A binder for this site on 4-diphosphocytidyl-2-C-methyl-D-erythritol kinase from Alphaproteobacteria faces a problem of mixed chemistry. Valine, proline and phenylalanine side chains offer nonpolar surface to bury, but they lie among charged residues and backbone groups that need polar partners once water is displaced.

The target sequence is: MITAVNAAEPASVPVFAPAKLNLFLHVLGRRPDGYHDLESLFVFLDVGDRLHFEPADSTAADLVLDPDPGIPREQNLIWRALERVRALEPRLPQPRIRVEKALPMQAGLGGGSADAAAVVHWAEGLFPGVDFRGAVAGLGADLPPAMDQQARVWRGTGDVPGDLVTDLAGTPVLLLKPVGGVSTAACFQRLDPGAPAPSPDFSGSSRAWLPATRNDLEAPARALNPDIGAALDALGGAAGEPWLVRMTGSGSTCFALYNEKGPRDAALEAVQRRFPGWWTAAAEIL

The starting design, a helical minibinder of 85 residues, is: MKKNISKFAKRNRLSAKEIRSMAKYLAEWLGRYHEEIKEAIKKGDPLGEYYLDFLEESLDLLEEYGKEEDKEIIKKEREFIKKFR

Structure prediction before any mutation:
């Protein structure tokens, strides 16, 4: 019975789900279970998805994504995380979760894991004494970093927290994603890393040690999608003198780090003109 | 600590409109659970005091960012808090 005079938006709890970057990713070896041991620096960006936890129209929870990716609800990490946190704390409301998707799917930006982490953060806000992070254990390899949301080195399969890196906040970032993606599984199948990279000495300036690191998934990803090579070349050749250019995760998104926003913005304009169909974003490290 | 919603708002880069929306949601949600909050306080469960602080912060933000239509819930929930403070 709401009239036009009462057409205020429904009350909601908004949660930001930041994109991640892997500033480096070293494959240290293959585990007996077939997964790989990694060492990777995760950082989080001021671009991402936004989730709105609203009162449900019914007694059951609901999930609405805009745009809708077409993934069955039961396979969506957001829904699975909601099931886990509500199983642990049944007093949680049954929300309608409305998701504003800003990040491209399967782009090496961790959008799905960030969205699922937002469910955990929503639950923690309502019941701060409950171990919701334990409830979602095992749902996804990138979920522990996504719940942490700090510039931090991670090891294991991406689930063992390591050193904080404290000198990167505010760093201007340019993101460039070619149209096509890359299968993470296919990247690992093609992986030929040679000797594992040594762990950096994190006690120094990140500007000093990051250039000596690499993303071990980059070579196999480039072989599977040559547009990754084109993206890296464009970022490296753009004006503004980026100090690091790399693929994030298994791709296909590539990133460039800058000292100043002005040069980053000029480079953004250049890559948008050159690749009008490719996804781009300007961001900063949080 | 009493600034949980403000920390959440900063972390999530919320606008004033979003802060009002969240404060309203939380006040309405907690308003459904007055009996559970009373019982938690009676039992010495720290969650009871946490929810009173949370409700109080929600109402403070709703007074700051809210509209005329929010006055009724603010009044109702302030009266509930008075029973304990």
């Amino acid at each position: 019975m709401i009239t036009a005079v009462n057409a205020a938006e429904p009350a909601s709890v908004p949660v930001f789900a930041p994109a991640k970057l892997n500033l480096f990713l070293h494959v240290l070896g293959r585990r007996p279970d077939g997964y790989h041991d990694l060492e990777s620096l995760f950082v989080f960006l001021d671009v991402g998805d936004r989730l709105h936890f609203e009162p449900a129209d019914s007694t059951a929870a609901d999930l609405v994504l805009d745009p809708d990716p077409g993934i069955p609800r039961e396979q969506n990490l957001i829904w699975r995380a909601l099931e886990r946190v509500r199983a642990l704390e049944p007093r949680l409301p049954q929300p309608r979760i409305r998701v504003e998707k800003a990040l491209p799917m399967q782009a090496g930006l961790g959008g799905g894991s960030a969205d699922a982490a937002a469910v955990v953060h929503w639950a923690e806000g309502l019941f701060p004494g409950v171990d919701f992070r334990g409830a979602v254990a095992g749902l996804g390899a990138d979920l522990p970093p996504a719940m942490d949301q700090q510039a931090r080195v991670w090891r294991g399969t991406g689930d063992v927290p390591g050193d904080l890196v404290t000198d990167l906040a505010g760093t201007p970032v340019l993101l460039l994603k070619p149209v096509g993606g890359v299968s993470t599984a296919a990247c690992f199948q093609r992986l030929d890393p040679g000797a594992p990279a040594p762990s950096p000495d994190f006690s120094g300036s990140s500007r000093a040690w990051l250039p000596a690191t690499r993303n071990d998934l980059e070579a196999p990803a480039r072989a599977l999608n040559p547009d990754i090579g084109a993206a890296l070349d464009a970022l490296g050749g753009a004006a503004g003198e980026p100090w690091l250019v790399r693929m994030t995760g298994s791709g296909s998104t590539c990133f460039a780090l800058y000292n100043e926003k002005g040069p980053r913005d000029a480079a953004l304009e250049a890559v948008q003109r050159r690749f009008p169909g490719w996804w781009t974003a300007a961001a900063e490290i949080l | 600590m009493k600034k949980n919603i403000s920390k959440f708002a900063k972390r999530n880069r919320l606008s004033a409109k979003e802060i009002r929306s969240m404060a309203k949601y939380l006040a309405e949600w907690l308003g459904r659970y007055h009996e559970e909050i009373k019982e938690a306080i009676k039992k010495g469960d720290p969650l009871g005091e946490y929810y009173l602080d949370f409700l109080e912060e929600s109402l403070d933000l709703l007074e700051e960012y809210g509209k005329e239509e929010d006055k009724e819930i603010i009044k109702k929930e302030r009266e509930f808090i008075k029973k304990f403070r």

All structures and outcomes here come from computed predictions of the interface, not from measurements of binding. Each variant is compared with the parent sequence, the best design up to that point, and every swap is in the binder.

The first variant pairs N12I with Y33D. N12, in helix 1, rests against target V15 and F16 and hydrogen bonds to the F16 backbone and, through its own backbone, to R50. Y33, in helix 2, only grazes target R91. Relative to the parent sequence, the pair makes the predicted interaction weaker. No reliable binding pose emerges. Isoleucine cannot form a side-chain hydrogen bond, a plausible cost, although the two swaps are not separated.

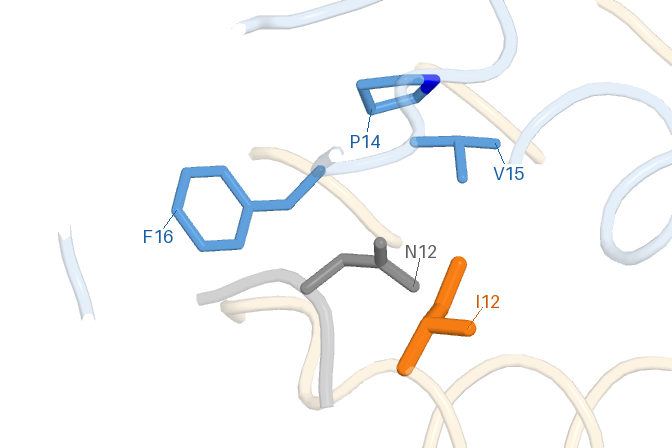
N12I near target P14, V15 and F16, with the old side chain gray, the new one orange and target residues blue. In every panel, a dashed line is a polar contact in that particular model; the description keeps to bonds found in a majority of the models.

L14Y alters a loop residue that leans on target P14. Once it is made, the binder is expected to grip more loosely than the parent sequence does. Its placement becomes uncertain, perhaps because a rigid aromatic ring fits poorly beside the proline.

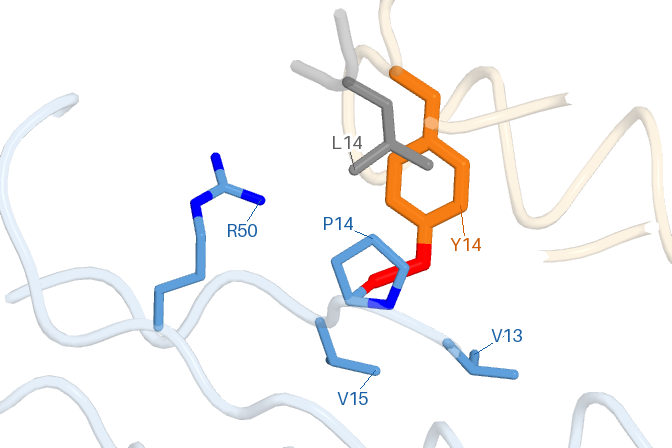
L14Y with target V13, P14, V15 and R50.

Y25H replaces a helix 2 tyrosine that spans target A11, S12, V13, E54 and P55. Predicted binding goes down, and the complex has no dependable geometry. The smaller, more polar imidazole probably covers this broad patch less well.

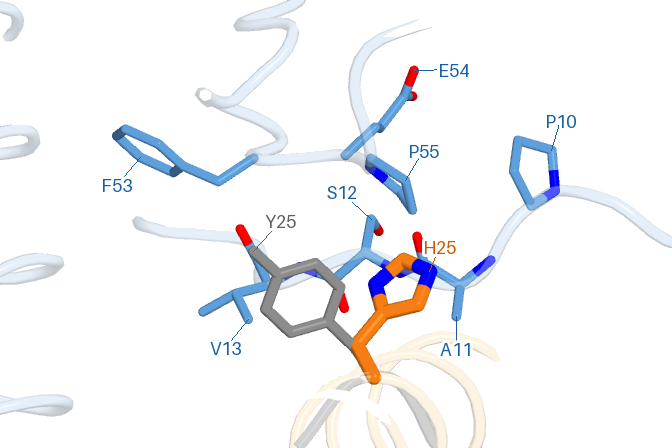
Y25H, laid onto the earlier design's pose, with target A11, S12, V13, E54 and P55.

L14M returns to the loop leucine beside target P14. With it in place, modelled binding rises, and the swap is carried forward. Methionine keeps the P14 contact, while binder M22 loses touch with target P14 and binder F54 with target G125. The contacts do not explain the gain, though a flexible, unbranched chain may settle here more easily than leucine or tyrosine.

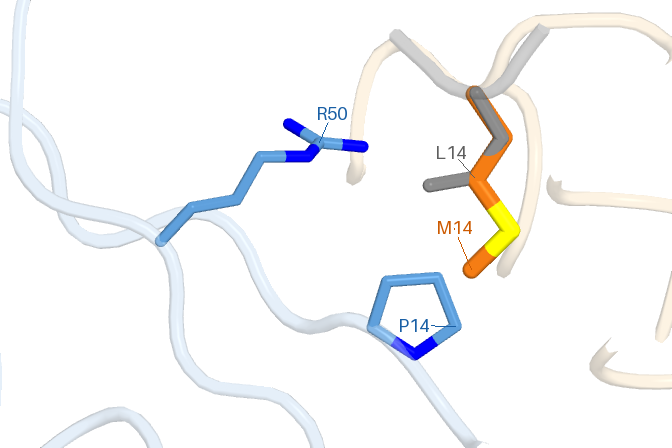
L14M beside target P14 and R50.

E18I changes a helix 2 glutamate that lies against target P14 and forms a salt bridge with target R50. In the prediction, it seems to strongly disfavor complex formation. No convincing pose remains, plausibly because isoleucine offers the arginine no countercharge.

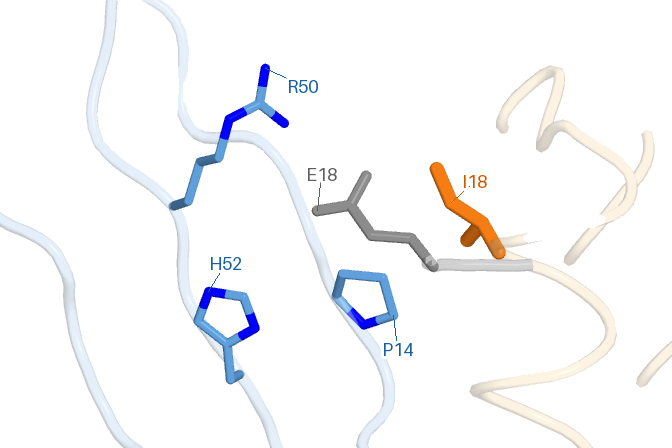
E18I with target P14, R50 and H52.

E28R reverses the charge of a helix 2 residue that just brushes target A11. It makes the computed interaction weaker than that of the parent sequence. Arginine has the same marginal contact, so packing does not account for the loss.

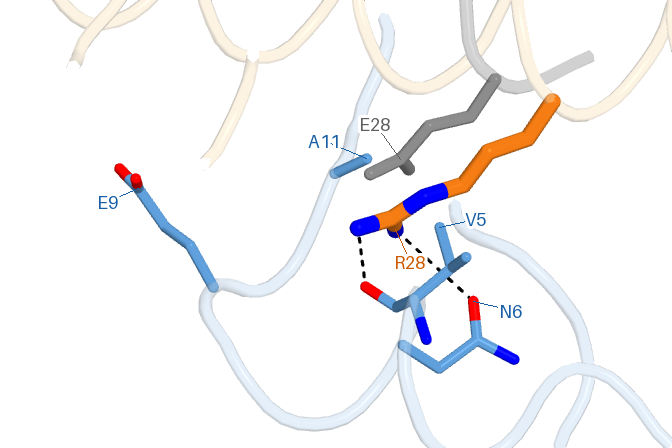
E28R with target V5, N6, E9 and A11.

R11Y and F54W come together. R11, in helix 1, touches and hydrogen bonds to target H121, close to the like charge of target R133, while F54, in helix 3, now sits against target L126. With both swaps, the binder is predicted to grip far more loosely. Y11 hydrogen bonds to target Q149 instead, W54 covers target G125 and L126, and binder S21 gains a hydrogen bond to target S12. Losing H121 may outweigh these additions, but neither swap can be blamed alone.

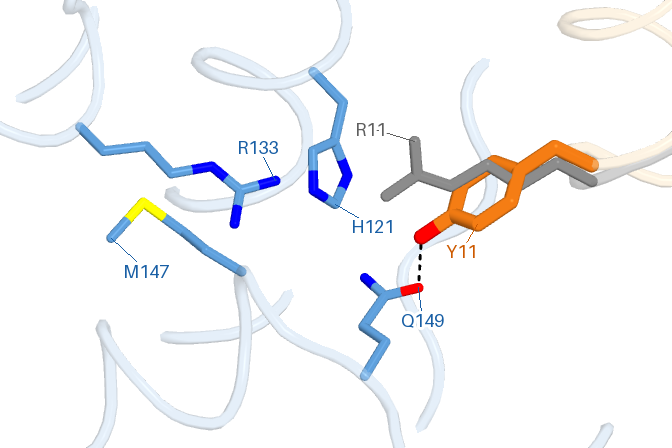
R11Y among target H121, R133, M147 and Q149.

Y25W enlarges the ring lying across target A11 to V13, E54 and P55. Predicted binding goes down sharply, and the binder cannot be placed with confidence. Since histidine also loses ground, the patch appears to suit the particular size and shape of tyrosine.

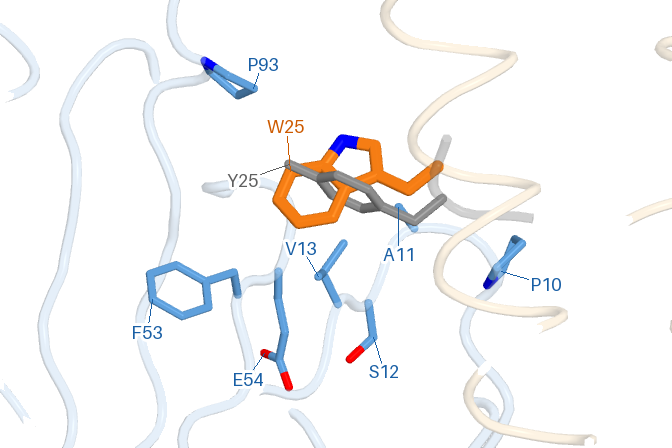
Y25W with target A11, S12, V13, E54 and P93.

K24V affects a helix 2 lysine resting on target A11. With valine in place, computed binding rises, and the swap joins L14M in the parent sequence. The contact is still with A11. A compact nonpolar group may match the alanine methyl better than a long, charged chain.

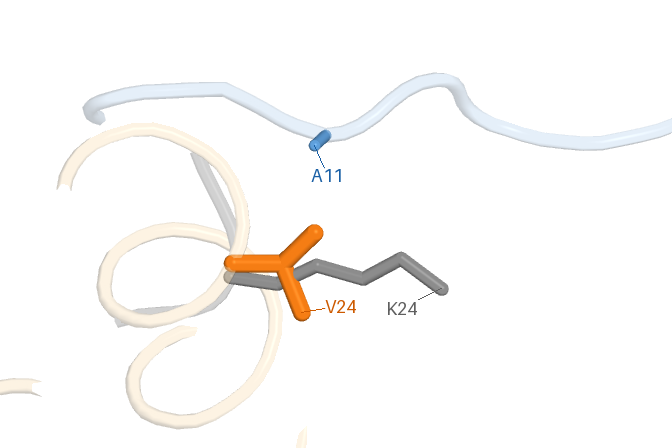
K24V beside target A11.

S21A and M22L change neighbors in helix 2. S21 hydrogen bonds to the backbone of target S12, while M22 shares a backbone hydrogen bond with S12 and touches target V13. Together they are predicted to strongly disfavor complex formation. No trustworthy pose results, so a disturbed fit around target S12 is only a possible cause.

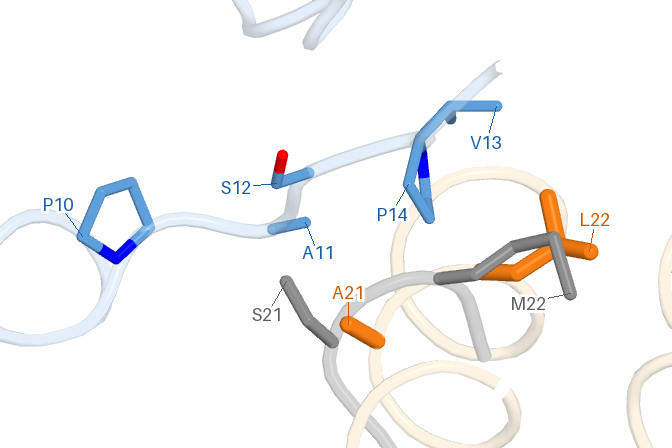
S21A and M22L along target P10 to P14.

E18W revisits the glutamate that meets target P14 and pairs with target R50. It makes the modelled interaction much weaker, leaving the pose unresolved. Aliphatic and aromatic replacements both fare badly, which suggests that the salt bridge matters more here than added nonpolar surface.

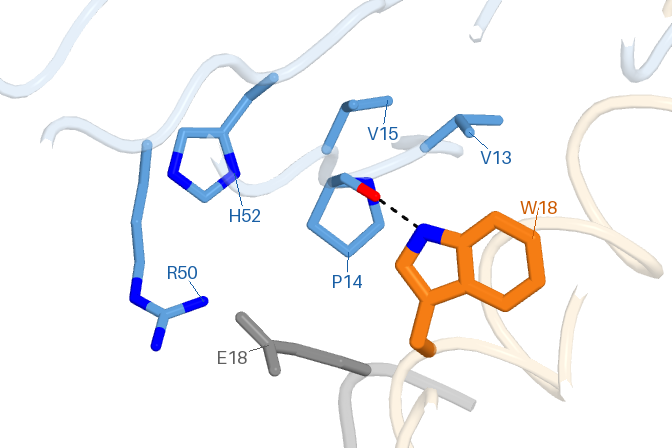
E18W with target P14, V15, R50 and H52.

R13N is combined with Y50V. Loop residue R13 lies on target F16, and Y50, in helix 3, contacts target P128 and hydrogen bonds to the backbone of target G125. Once both are made, the expected grip is far looser, with no well-defined arrangement. The shorter side chains may fail to reach their partners, though their separate costs are unknown.

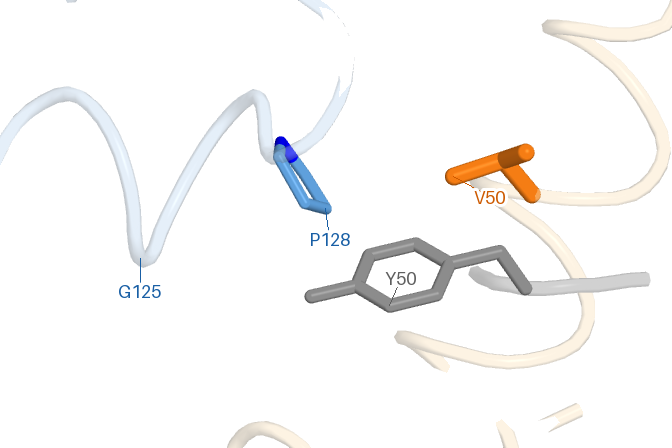
Y50V beside target G125 and P128.

M22L alone replaces the methionine that touches target V13 and bonds, backbone to backbone, with target S12. Predicted binding stays about level, and the parent sequence keeps methionine. Leucine retains the V13 contact without the hydrogen bond, which therefore seems dispensable in this setting. The earlier large loss with S21A cannot be assigned to leucine alone.

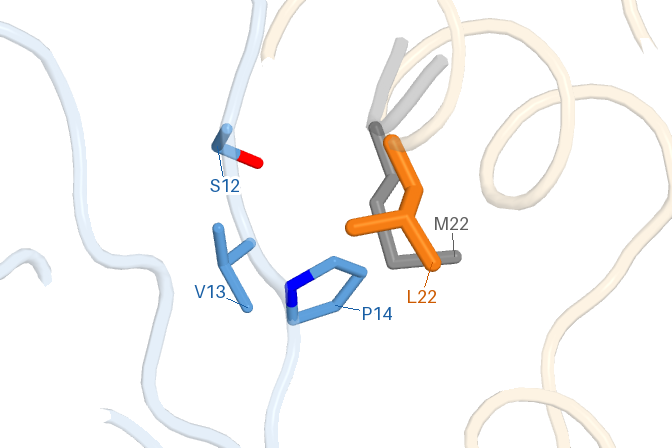
M22L with target S12, V13 and P14.

S21A now accompanies F54M. The serine hydrogen bonds to the target S12 backbone, and the phenylalanine at this stage only skims target G125 and L126. With both in place, predicted binding rises greatly, and both are kept. A21 nestles against target E9 and makes a backbone-to-backbone hydrogen bond with S12. M54 scarcely reaches G125, and binder K17 loses its salt bridge to E9. Alanine may let helix 2 sit more snugly against the target loop, but neither swap is tested alone, and the opposite result with M22L suggests that context matters.

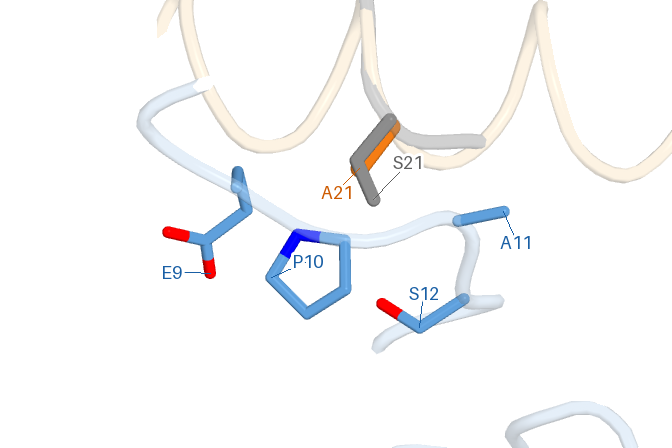
S21A with target E9, P10, A11 and S12.

M22H is paired with Y51V. M22 still engages target S12 and V13, and Y51, in helix 3, hydrogen bonds to the backbone of target L126. Relative to the parent sequence, the pair seems to disfavor the modelled complex. H22 preserves the contacts of methionine, whereas V51 makes no lasting contact. Binder A21 leaves target E9, and binder Y50 loses its bond to target G125. New contacts from binder F8, R13 and R20 to target G125, R50 and E9, respectively, do not compensate. The lost helix 3 hydrogen bonds are a likely cause, although histidine may contribute.

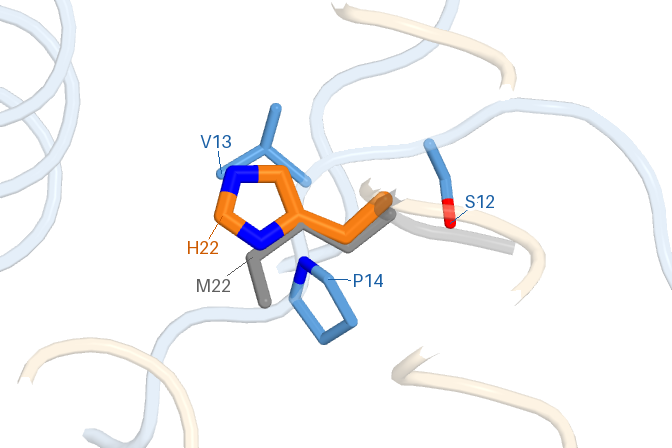
M22H with target S12, V13 and P14.

The best design overall carries L14M, S21A, K24V and F54M. It has a confidently modelled interface and is predicted to bind far better than the starting design.

Its sequence is: MKKNISKFAKRNRMSAKEIRAMAVYLAEWLGRYHEEIKEAIKKGDPLGEYYLDMLEESLDLLEEYGKEEDKEIIKKEREFIKKFR

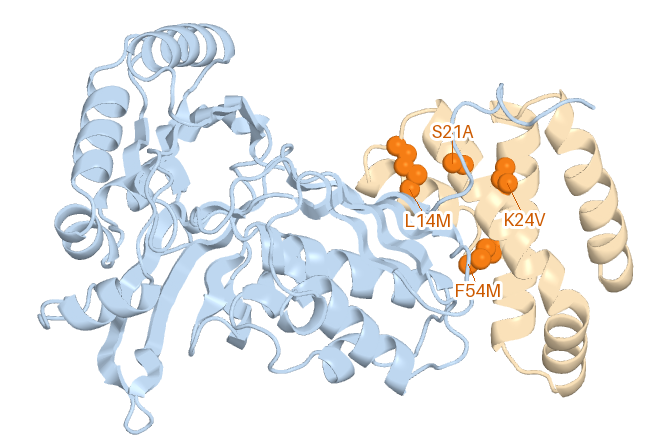
The whole final complex, with the target pale blue, the binder pale orange and side chains that differ from the start as orange spheres.

The predictions favor a binder that follows target E9 to F16 with close packing and hydrogen bonds to the backbone. On the binder, this means phenylalanine at 8, asparagine at 12, flexible methionine at 14, tyrosine at 25 and a glutamate at 18 to pair with target R50. Compact valine suits 24, and alanine at 21 is favored alongside methionines at 22 and 54. Binder W29, L47, Y50 and Y51 cover a second patch, target G125 to P128, where both tyrosines bond to the backbone.

The predictions disfavor nonpolar replacements at binder position 18, a smaller or larger ring at 25, tyrosine at 14, arginine at 28, and A21 combined with L22. Paired swaps also argue, less directly, against giving up the hydrogen-bonding side chains at 11, 12, 50 and 51.